Q: The target is a DUF1353 domain-containing protein from Campylobacter: MSLNVTPLCENRYELTRDFEILGITIPKGYKTNGANIPRIFYIFYPPFIPKYLKAIVLHDYLCDLSDQTIPNDKFKSKSEGFKFADLKLKEALRECGAGAFTQNLFYICVRIYHKLKYGGEK

The starting nanobody is: ELQLVESGGGLVQAGGSLTVSCAASGFISDIDLMGWSRQAPGKERELVAYIVSDSGTDYEDTVKGRFTISRDNAKNTLYLQMNSLKPEDTAMYYCARNRLEDLYGVYWGQGTQVTVSG

Folding the sequences together gives this model.
């Protein structure tokens, strides 16, 4: 499914229409900047590389939802919500054609970050 | 003020071996992501190996089985042992570090040249 975005500035984009990936709909107007992605990836995978941008957008969206809305009907803790978001990142990377090396690297890094930030109480 | 300095590059014959090193001026945490990237002339920089203490190591397919990444936290040093070198391994090799407590803390060095002649 095609992702339609307008660049806002370096590493920032806004969706110009609704975008669906992995059964999840990300609404028009959502602004993403990869804030939950380790900075090293921006350097080795240039800012929102067209190939993987879909996965980065999905991950940012799910992380923002988790931070803003949990506890909710689906998740009792932010730790659970971020784990779901991180697993969806790995799945979305595979759908974008990423090999296991790239999938595991992104996943391991975001899992460690989120566990350090949210793994206790929140 | 963390600095990373790569060394150990040089000219080597195809099929040979070489170890490159990366010395850090400051403390390296067990949870830091450390990695080696390379950039050949006219190509994009690519990450070829990484190490994270709790999650282990992994390698890009083109170097898997030939390259070994390791680190010595007591010496604040990262290593890349490169065996069975091929001309296509010719590149500038860069050490990189990302602190996973703070996704924005990325550091890298100036690189060390590895040239593999046939």
């Amino acid at each position: 499914m095609s992702l339609n975005v307008t660049p806002l500035c370096e590493n920032r984009y806004e969706l110009t229409r609704d975008f669906e990936i992995l059964g999840i709909t990300i609404p028009k107007g959502y602004k993403t900047n990869g804030a939950n992605i380790p900075r090293i990836f921006y350097i080795f995978y240039p800012p929102f590389i067209p190939k993987y941008l879909k996965a980065i957008v999905l991950h940012d969206y799910l992380c923002d939802l988790s931070d803003q809305t949990i506890p909710n009907d689906k998740f009792k803790s932010k730790s659970e919500g971020f784990k779901f978001a991180d697993l969806k990142l790995k799945e979305a990377l595979r759908e974008c054609g990423a090999g296991a090396f790239t999938q595991n690297l992104f996943y391991i890094c975001v899992r460690i970050y989120h566990k350090l930030k949210y793994g206790g109480e929140k | 003020e963390l600095q990373l300095v790569e060394s150990g590059g040089g000219l080597v014959q195809a099929g040979g071996s070489l170890t490159v090193s990366c010395a850090a001026s400051g403390f390296i945490s067990d949870i830091d992501l450390m990695g080696w990237s390379r950039q050949a002339p006219g190509k994009e920089r690519e990450l070829v190996a990484y190490i994270v203490s709790d999650s282990g190591t992994d390698y890009e397919d083109t170097v898997k089985g030939r390259f070994t990444i390791s680190r010595d936290n007591a010496k604040n040093t990262l290593y890349l042992q490169m065996n069975s070198l091929k001309p296509e391994d010719t590149a500038m090799y860069y050490c990189a570090r990302n602190r996973l407590e703070d996704l924005y803390g990325v550091y890298w060095g100036q690189g060390t040249q590895v040239t593999v002649s046939g």

How does it sit?

A: Its CDR3 lies along target residues Asn36 to Ile40, CDR1 and CDR2 meet the helix running from Phe101 to Leu116, and the framework covers target Ile43 and Phe44. Numbering is sequential along each chain, not by antibody convention. All structures and outcomes here are computed, not measured.

Q: Binder tyrosine 50 rests against target Phe101 and Leu105, hydrogen bonding to the latter's backbone. What if it becomes phenylalanine?

A: Predicted affinity holds steady, so tyrosine stays. The ring loses that bond but adds target Asn104 and Ile108, while binder Asp58 bonds to that asparagine, perhaps compensating.

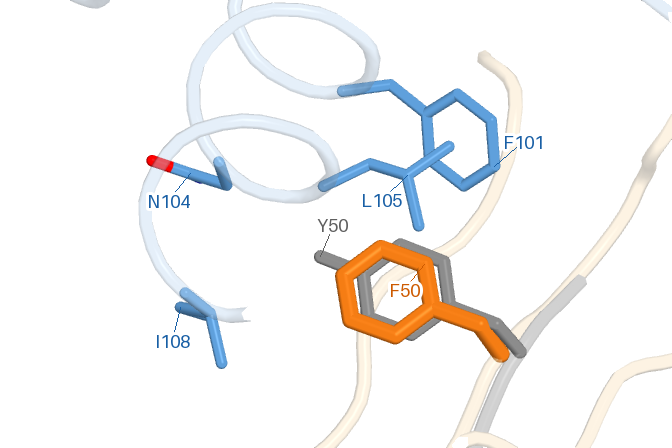
Tyrosine 50 (gray) to phenylalanine (orange), with target Phe101, Asn104, Leu105 and Ile108 (blue). Here and below, any dashes link polar atoms that lie close in one sampled model; a bond that most other predictions lack is treated as absent in the text.

Q: In CDR3, leucine 103 touches target Asn36, Ile37, Pro38 and Tyr113 and pairs backbones with Arg39, which binder Tyr104 also touches. What about leucine 103 to proline with tyrosine 104 to aspartate?

A: The pair is computed to be unfavorable. Proline makes no lasting contact and aspartate only grazes target Arg39; either could be responsible.

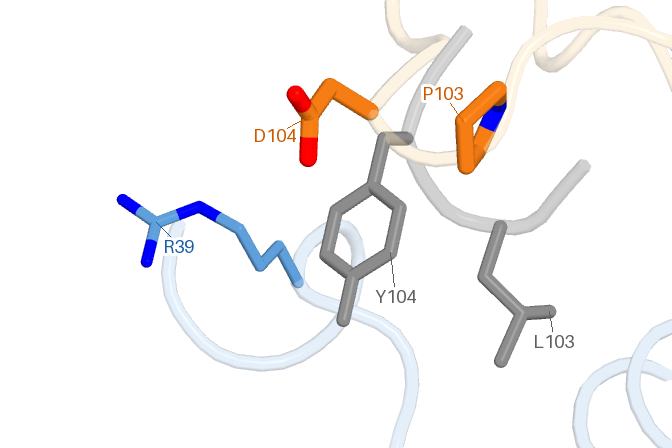
Leucine 103 to proline and tyrosine 104 to aspartate near target Arg39, with the old binder overlaid on the new pose.

Q: And glutamate 101 to aspartate, at a CDR3 position that only brushes target Tyr113 and Leu116?

A: Predicted affinity rises, and this variant becomes the parent sequence. The shorter acid remains peripheral and binder Ile31 leaves target Leu116, so the contacts don't explain the gain.

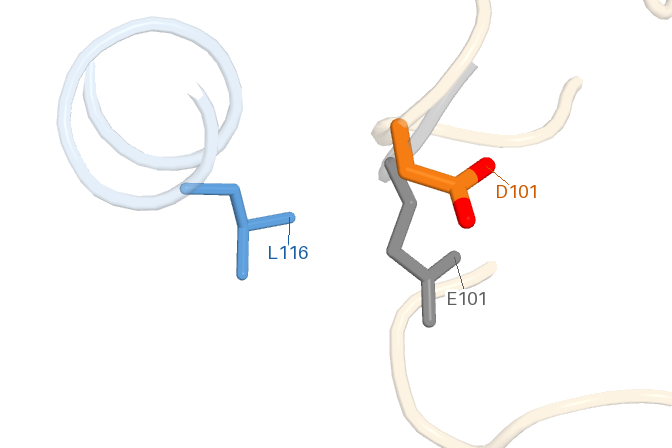
Glutamate 101 to aspartate near target Leu116.

Q: Serine 55 in CDR2 touches target Ile108. What does changing it to tyrosine do?

A: It is computed to be neutral and isn't kept. The ring also reaches target Ile112, apparently to little benefit.

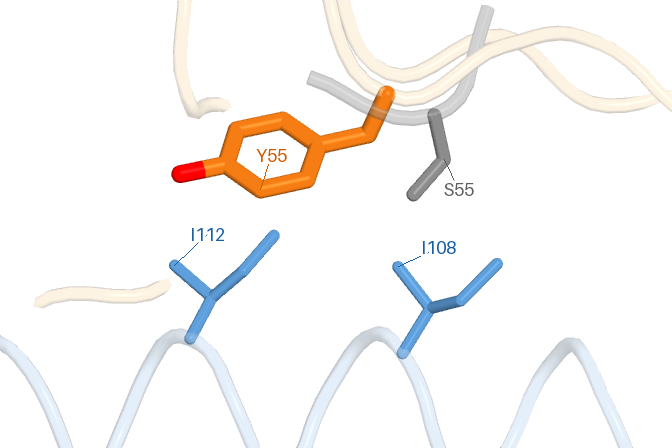
Serine 55 to tyrosine beside target Ile108 and Ile112.

Q: Asparagine 98 in CDR3 touches target Pro38 and Ile40 and bonds to the backbone of Arg39 and Ile40. Suppose it becomes aspartate?

A: Predicted affinity falls. Contact with target Ile40 survives, but the bonds disappear, plausibly because aspartate lacks the amide's hydrogen bond donor and brings charge to a nonpolar spot.

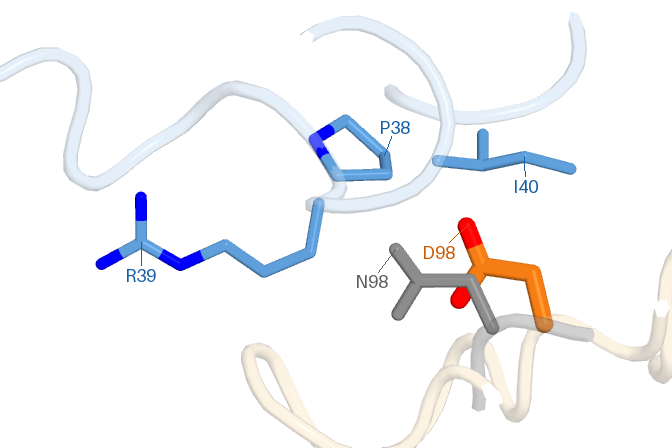
Asparagine 98 to aspartate beside target Pro38, Arg39 and Ile40.

Q: What about valine 106 to tyrosine, where CDR3 meets target Arg39 and Ile40?

A: This is computed to be favorable and joins the parent sequence. Tyrosine keeps both neighbors and extends to target Ile43, probably covering more hydrophobic surface.

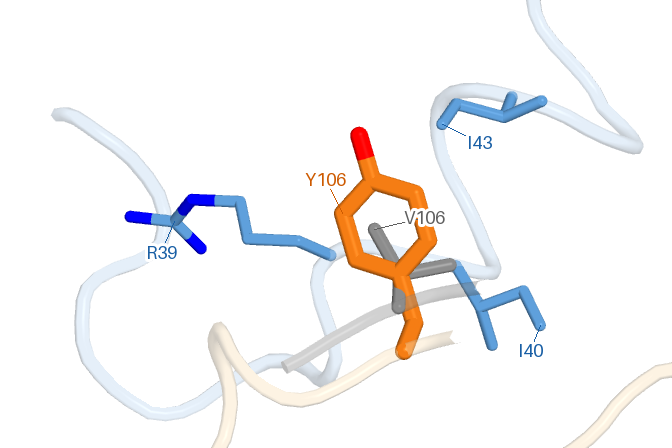
Valine 106 to tyrosine with target Arg39, Ile40 and Ile43.

Q: How does tyrosine 50 to threonine fare alongside arginine 97 to isoleucine? The tyrosine lies on target Phe101 and Leu105; the CDR3 arginine skims target Ile40.

A: Predicted affinity falls sharply. Threonine keeps those neighbors without the backbone bond, and isoleucine stays marginal. Losing the ring may matter, but the changes aren't separated.

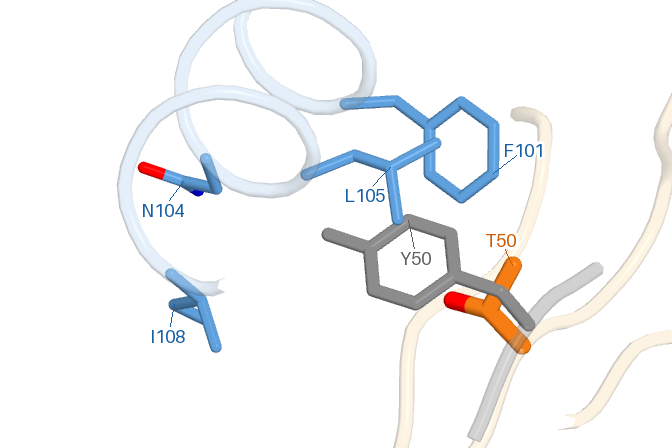
Tyrosine 50 to threonine with target Phe101, Asn104, Leu105 and Ile108.

Q: In CDR1, leucine 33 contacts target Phe41, Leu105 and Cys109. What if it shortens to valine?

A: That is computed to be unfavorable in this parent sequence. Valine keeps target Cys109 but trades the others for Ile40, seemingly a poor exchange here.

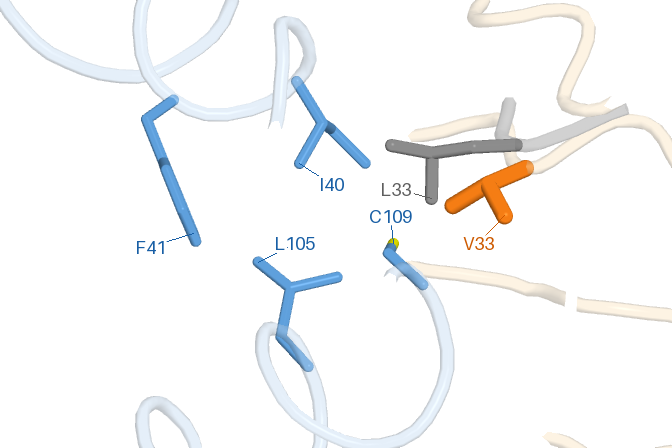
Leucine 33 to valine among target Ile40, Phe41, Leu105 and Cys109.

Q: What about asparagine 98 to valine with leucine 103 to proline? The originals bond to the target backbone at Ile40 and Arg39, respectively.

A: Predicted affinity falls steeply. Valine touches target Ile40 without bonding, proline retains only a bond to Arg39, and binder Leu33 loses its contacts. Both changes may contribute.

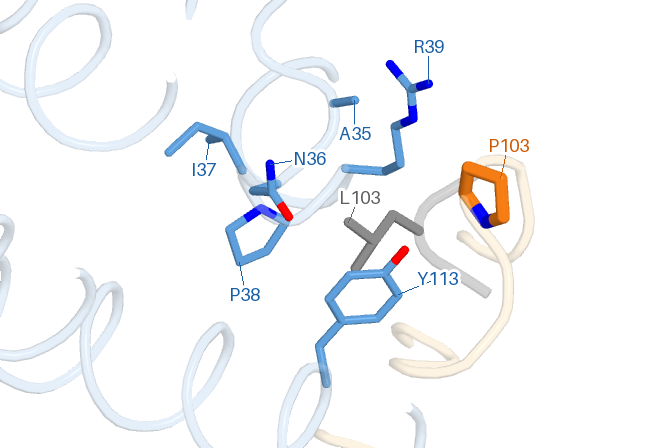
Leucine 103 to proline beside target Ala35 through Arg39 and Tyr113.

Q: And leucine 103 to proline alone, where leucine nestles among target Asn36 to Pro38 and Tyr113?

A: It is computed to be strongly unfavorable by itself. Proline touches and bonds to target Arg39 but leaves the leucine's niche, suggesting that filling it matters.

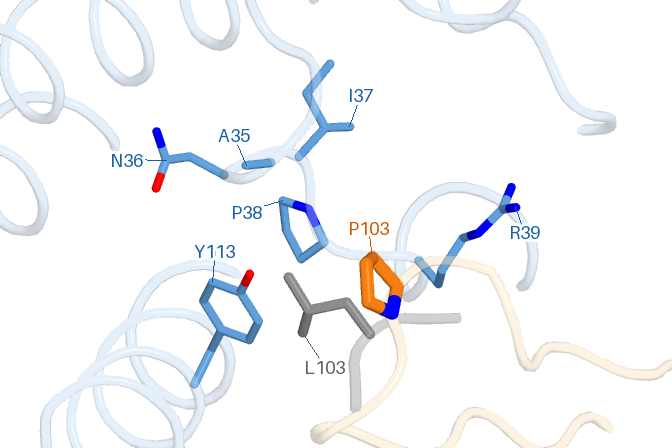
Leucine 103 to proline facing target Ala35 through Arg39 and Tyr113.

Q: What happens with asparagine 98 to methionine, replacing the amide bonded to target Ile40?

A: Predicted affinity falls. Methionine touches target Pro38, Ile40 and Cys109, but the bond goes, as do binder Leu33's contacts. Extra bulk seems a poor substitute for hydrogen bonding.

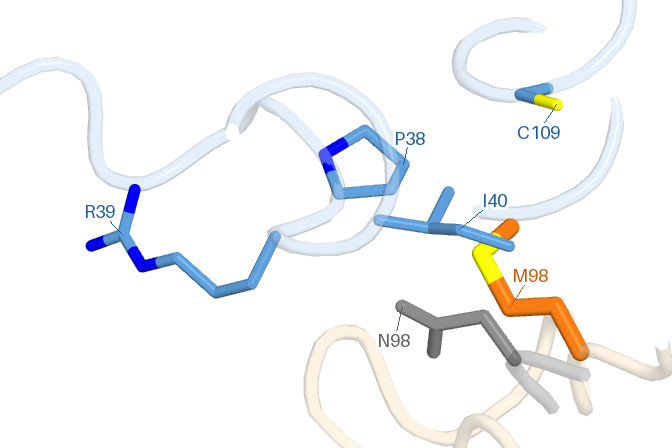
Asparagine 98 to methionine with target Pro38, Arg39, Ile40 and Cys109.

Q: Consider leucine 33 to valine with tyrosine 106 to valine. The leucine meets target Phe41, Leu105 and Cys109; the tyrosine meets target Arg39, Ile40 and Ile43.

A: Predicted affinity rises, and both enter the parent sequence. Binder Val33 touches target Ile40 and Cys109, while binder Val106 gives up target Ile43. Elsewhere, binder Arg45 reaches target Pro46, and binder Tyr50 gains a bond to target Phe101's backbone. Each valine loses its earlier individual comparison, so together they may let the nanobody settle differently.

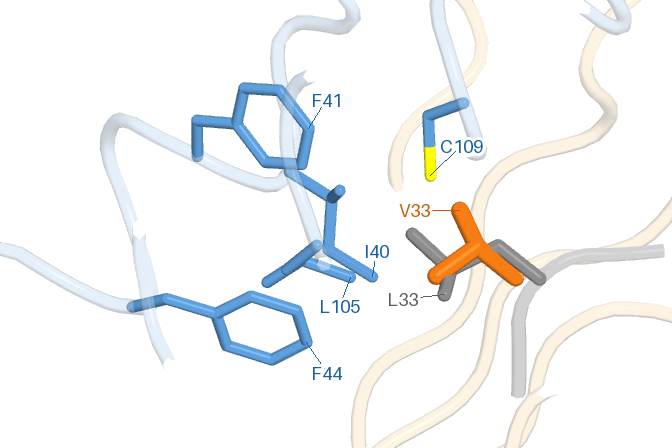
Leucine 33 to valine among target Ile40, Phe41, Phe44, Leu105 and Cys109.

Q: From there, what about valine 33 to leucine, beside target Ile40 and Cys109, plus leucine 103 to proline, in the niche by target Pro38?

A: The combination is computed to be very unfavorable. The new leucine makes only glancing contact, and proline loses target Asn36 and Ile37 despite keeping the backbone bond. Proline's earlier result suggests it bears much of the cost.

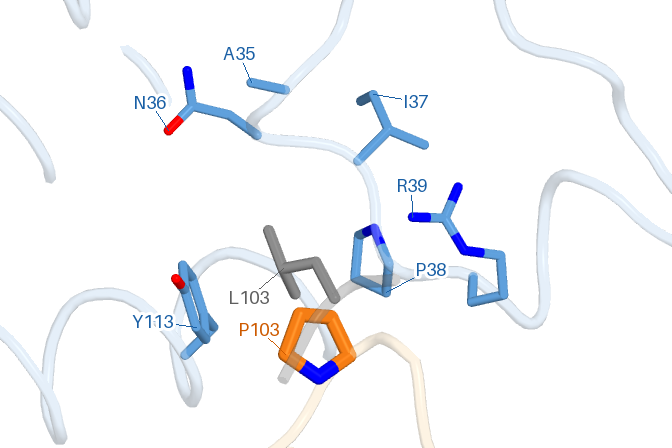
Leucine 103 to proline near target Ala35 through Arg39 and Tyr113.

Q: Binder tyrosine 50 now bonds to the backbone of both target Phe101 and Leu105. What if it becomes arginine?

A: Predicted affinity falls a long way, and the nanobody can't be placed reliably. A charge probably suits this hydrophobic patch poorly.

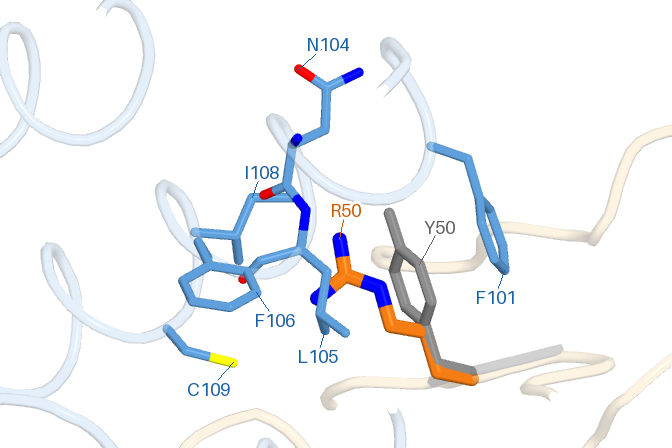
Tyrosine 50 to arginine, overlaid on the earlier pose, near target Phe101, Leu105 and Ile108.

Q: And glycine 56 to isoleucine, at a CDR2 position with no consistent target contact?

A: Predicted affinity is essentially unchanged, so glycine remains. Isoleucine reaches target Ile108, where extra coverage seems to add little.

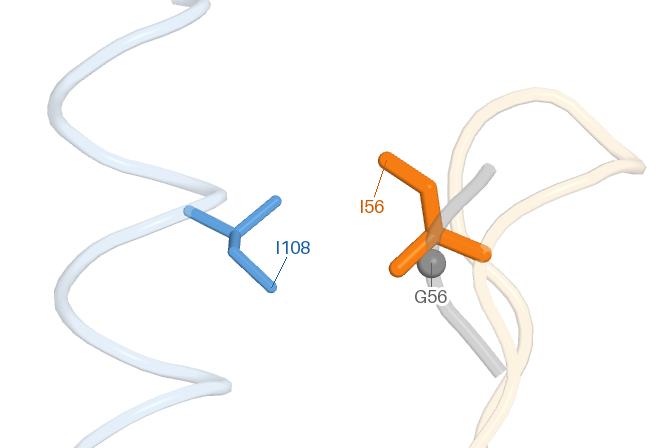
Glycine 56 to isoleucine beside target Ile108.

Q: Nearby, binder tyrosine 59 just grazes target Phe101. What does threonine do there?

A: The computed effect is negligible, and the parent sequence stands. Threonine is equally peripheral, which may explain the tolerance.

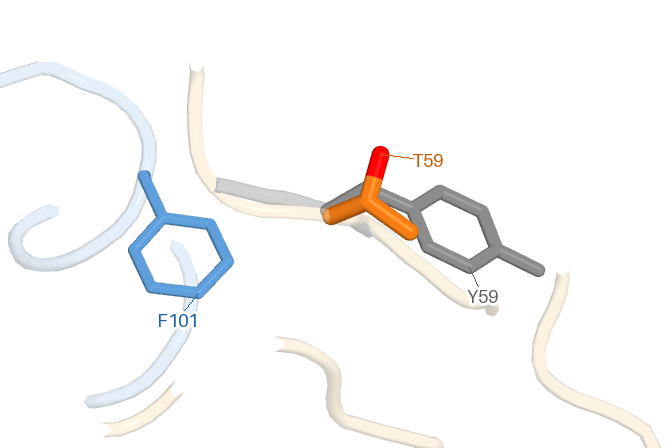
Tyrosine 59 to threonine near target Phe101.

Q: How about methionine 34 to valine in CDR1, hardly in contact with target Phe44?

A: Predicted affinity stays level, and methionine is retained. Valine scarcely meets that ring either, so this position probably contributes little directly.

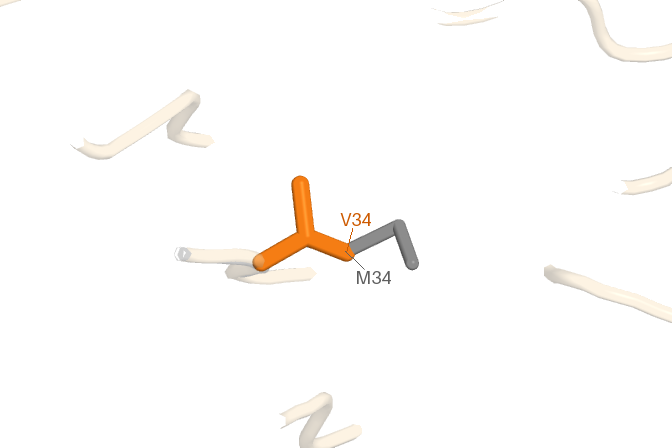
Methionine 34 to valine, with no target residue close enough to show.

Q: What does leucine 103 to proline do in this parent sequence, where leucine still lies against target Asn36 to Pro38 and Tyr113?

A: Predicted affinity again falls sharply. Proline only brushes target Arg39, and binder Asn98 and Tyr104 lose their bonds to it, suggesting a disturbance along the loop.

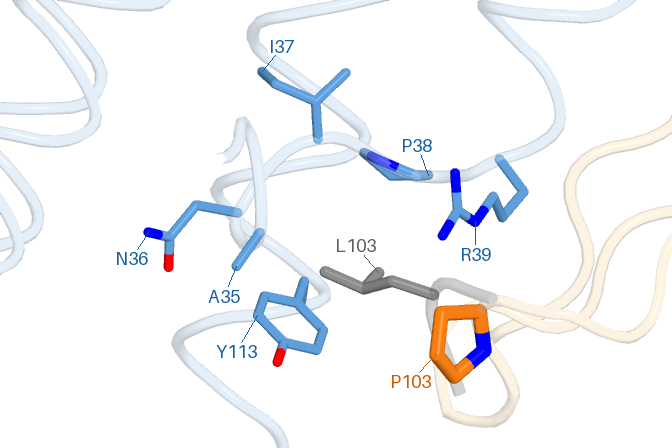
Leucine 103 to proline alongside target Ala35 through Arg39 and Tyr113.

Q: Leucine 100 in CDR3 sits against target Pro38, Cys109 and Ile112. What if it becomes isoleucine?

A: That is computed to be strongly unfavorable. Isoleucine trades target Pro38 for Tyr113 and Leu116, and binder Asn98 loses its bond to target Arg39. Branching nearer the backbone may shift the loop.

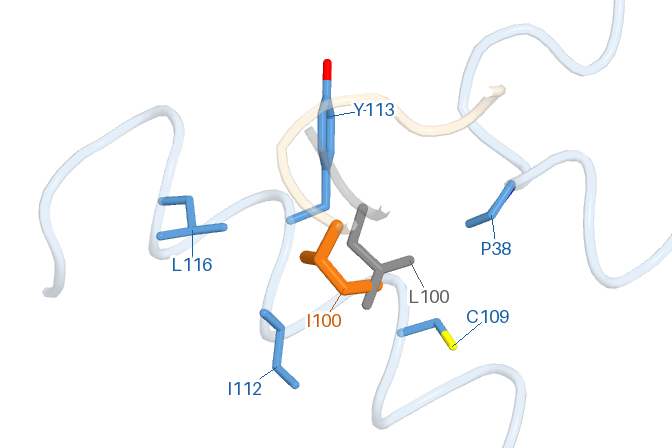
Leucine 100 to isoleucine among target Pro38, Cys109, Ile112, Tyr113 and Leu116.

Q: Which design comes out best overall?

A: The one differing from the start by leucine 33 to valine and glutamate 101 to aspartate. Its interface is confidently modelled and its predicted affinity much higher: ELQLVESGGGLVQAGGSLTVSCAASGFISDIDVMGWSRQAPGKERELVAYIVSDSGTDYEDTVKGRFTISRDNAKNTLYLQMNSLKPEDTAMYYCARNRLDDLYGVYWGQGTQVTVSG

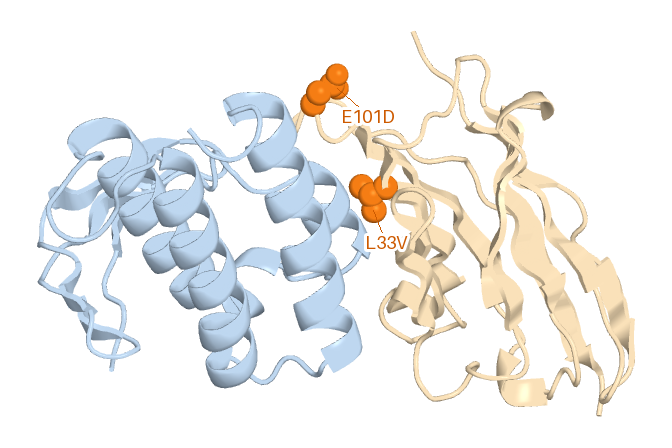
The final complex, with the target pale blue, the binder pale orange, and binder Val33 and Asp101 as orange spheres.

Q: What does this target want from a binder?

A: The predictions favor a closely fitted CDR3: leucine at 103 against target Asn36 to Pro38 and Tyr113, leucine at 100 bridging target Pro38 and the helix, and asparagine at 98 bonding to the target backbone. They also favor an aromatic ring at binder position 50, over target Phe101 and Leu105. Binder positions 33 and 106 are best chosen together, with paired valines leading, and binder Asp101 helps for unclear reasons.

Added bulk at binder positions 55 and 56 brings little. The predictions argue against proline at 103, isoleucine at 100, aspartate or methionine at 98, and arginine at 50.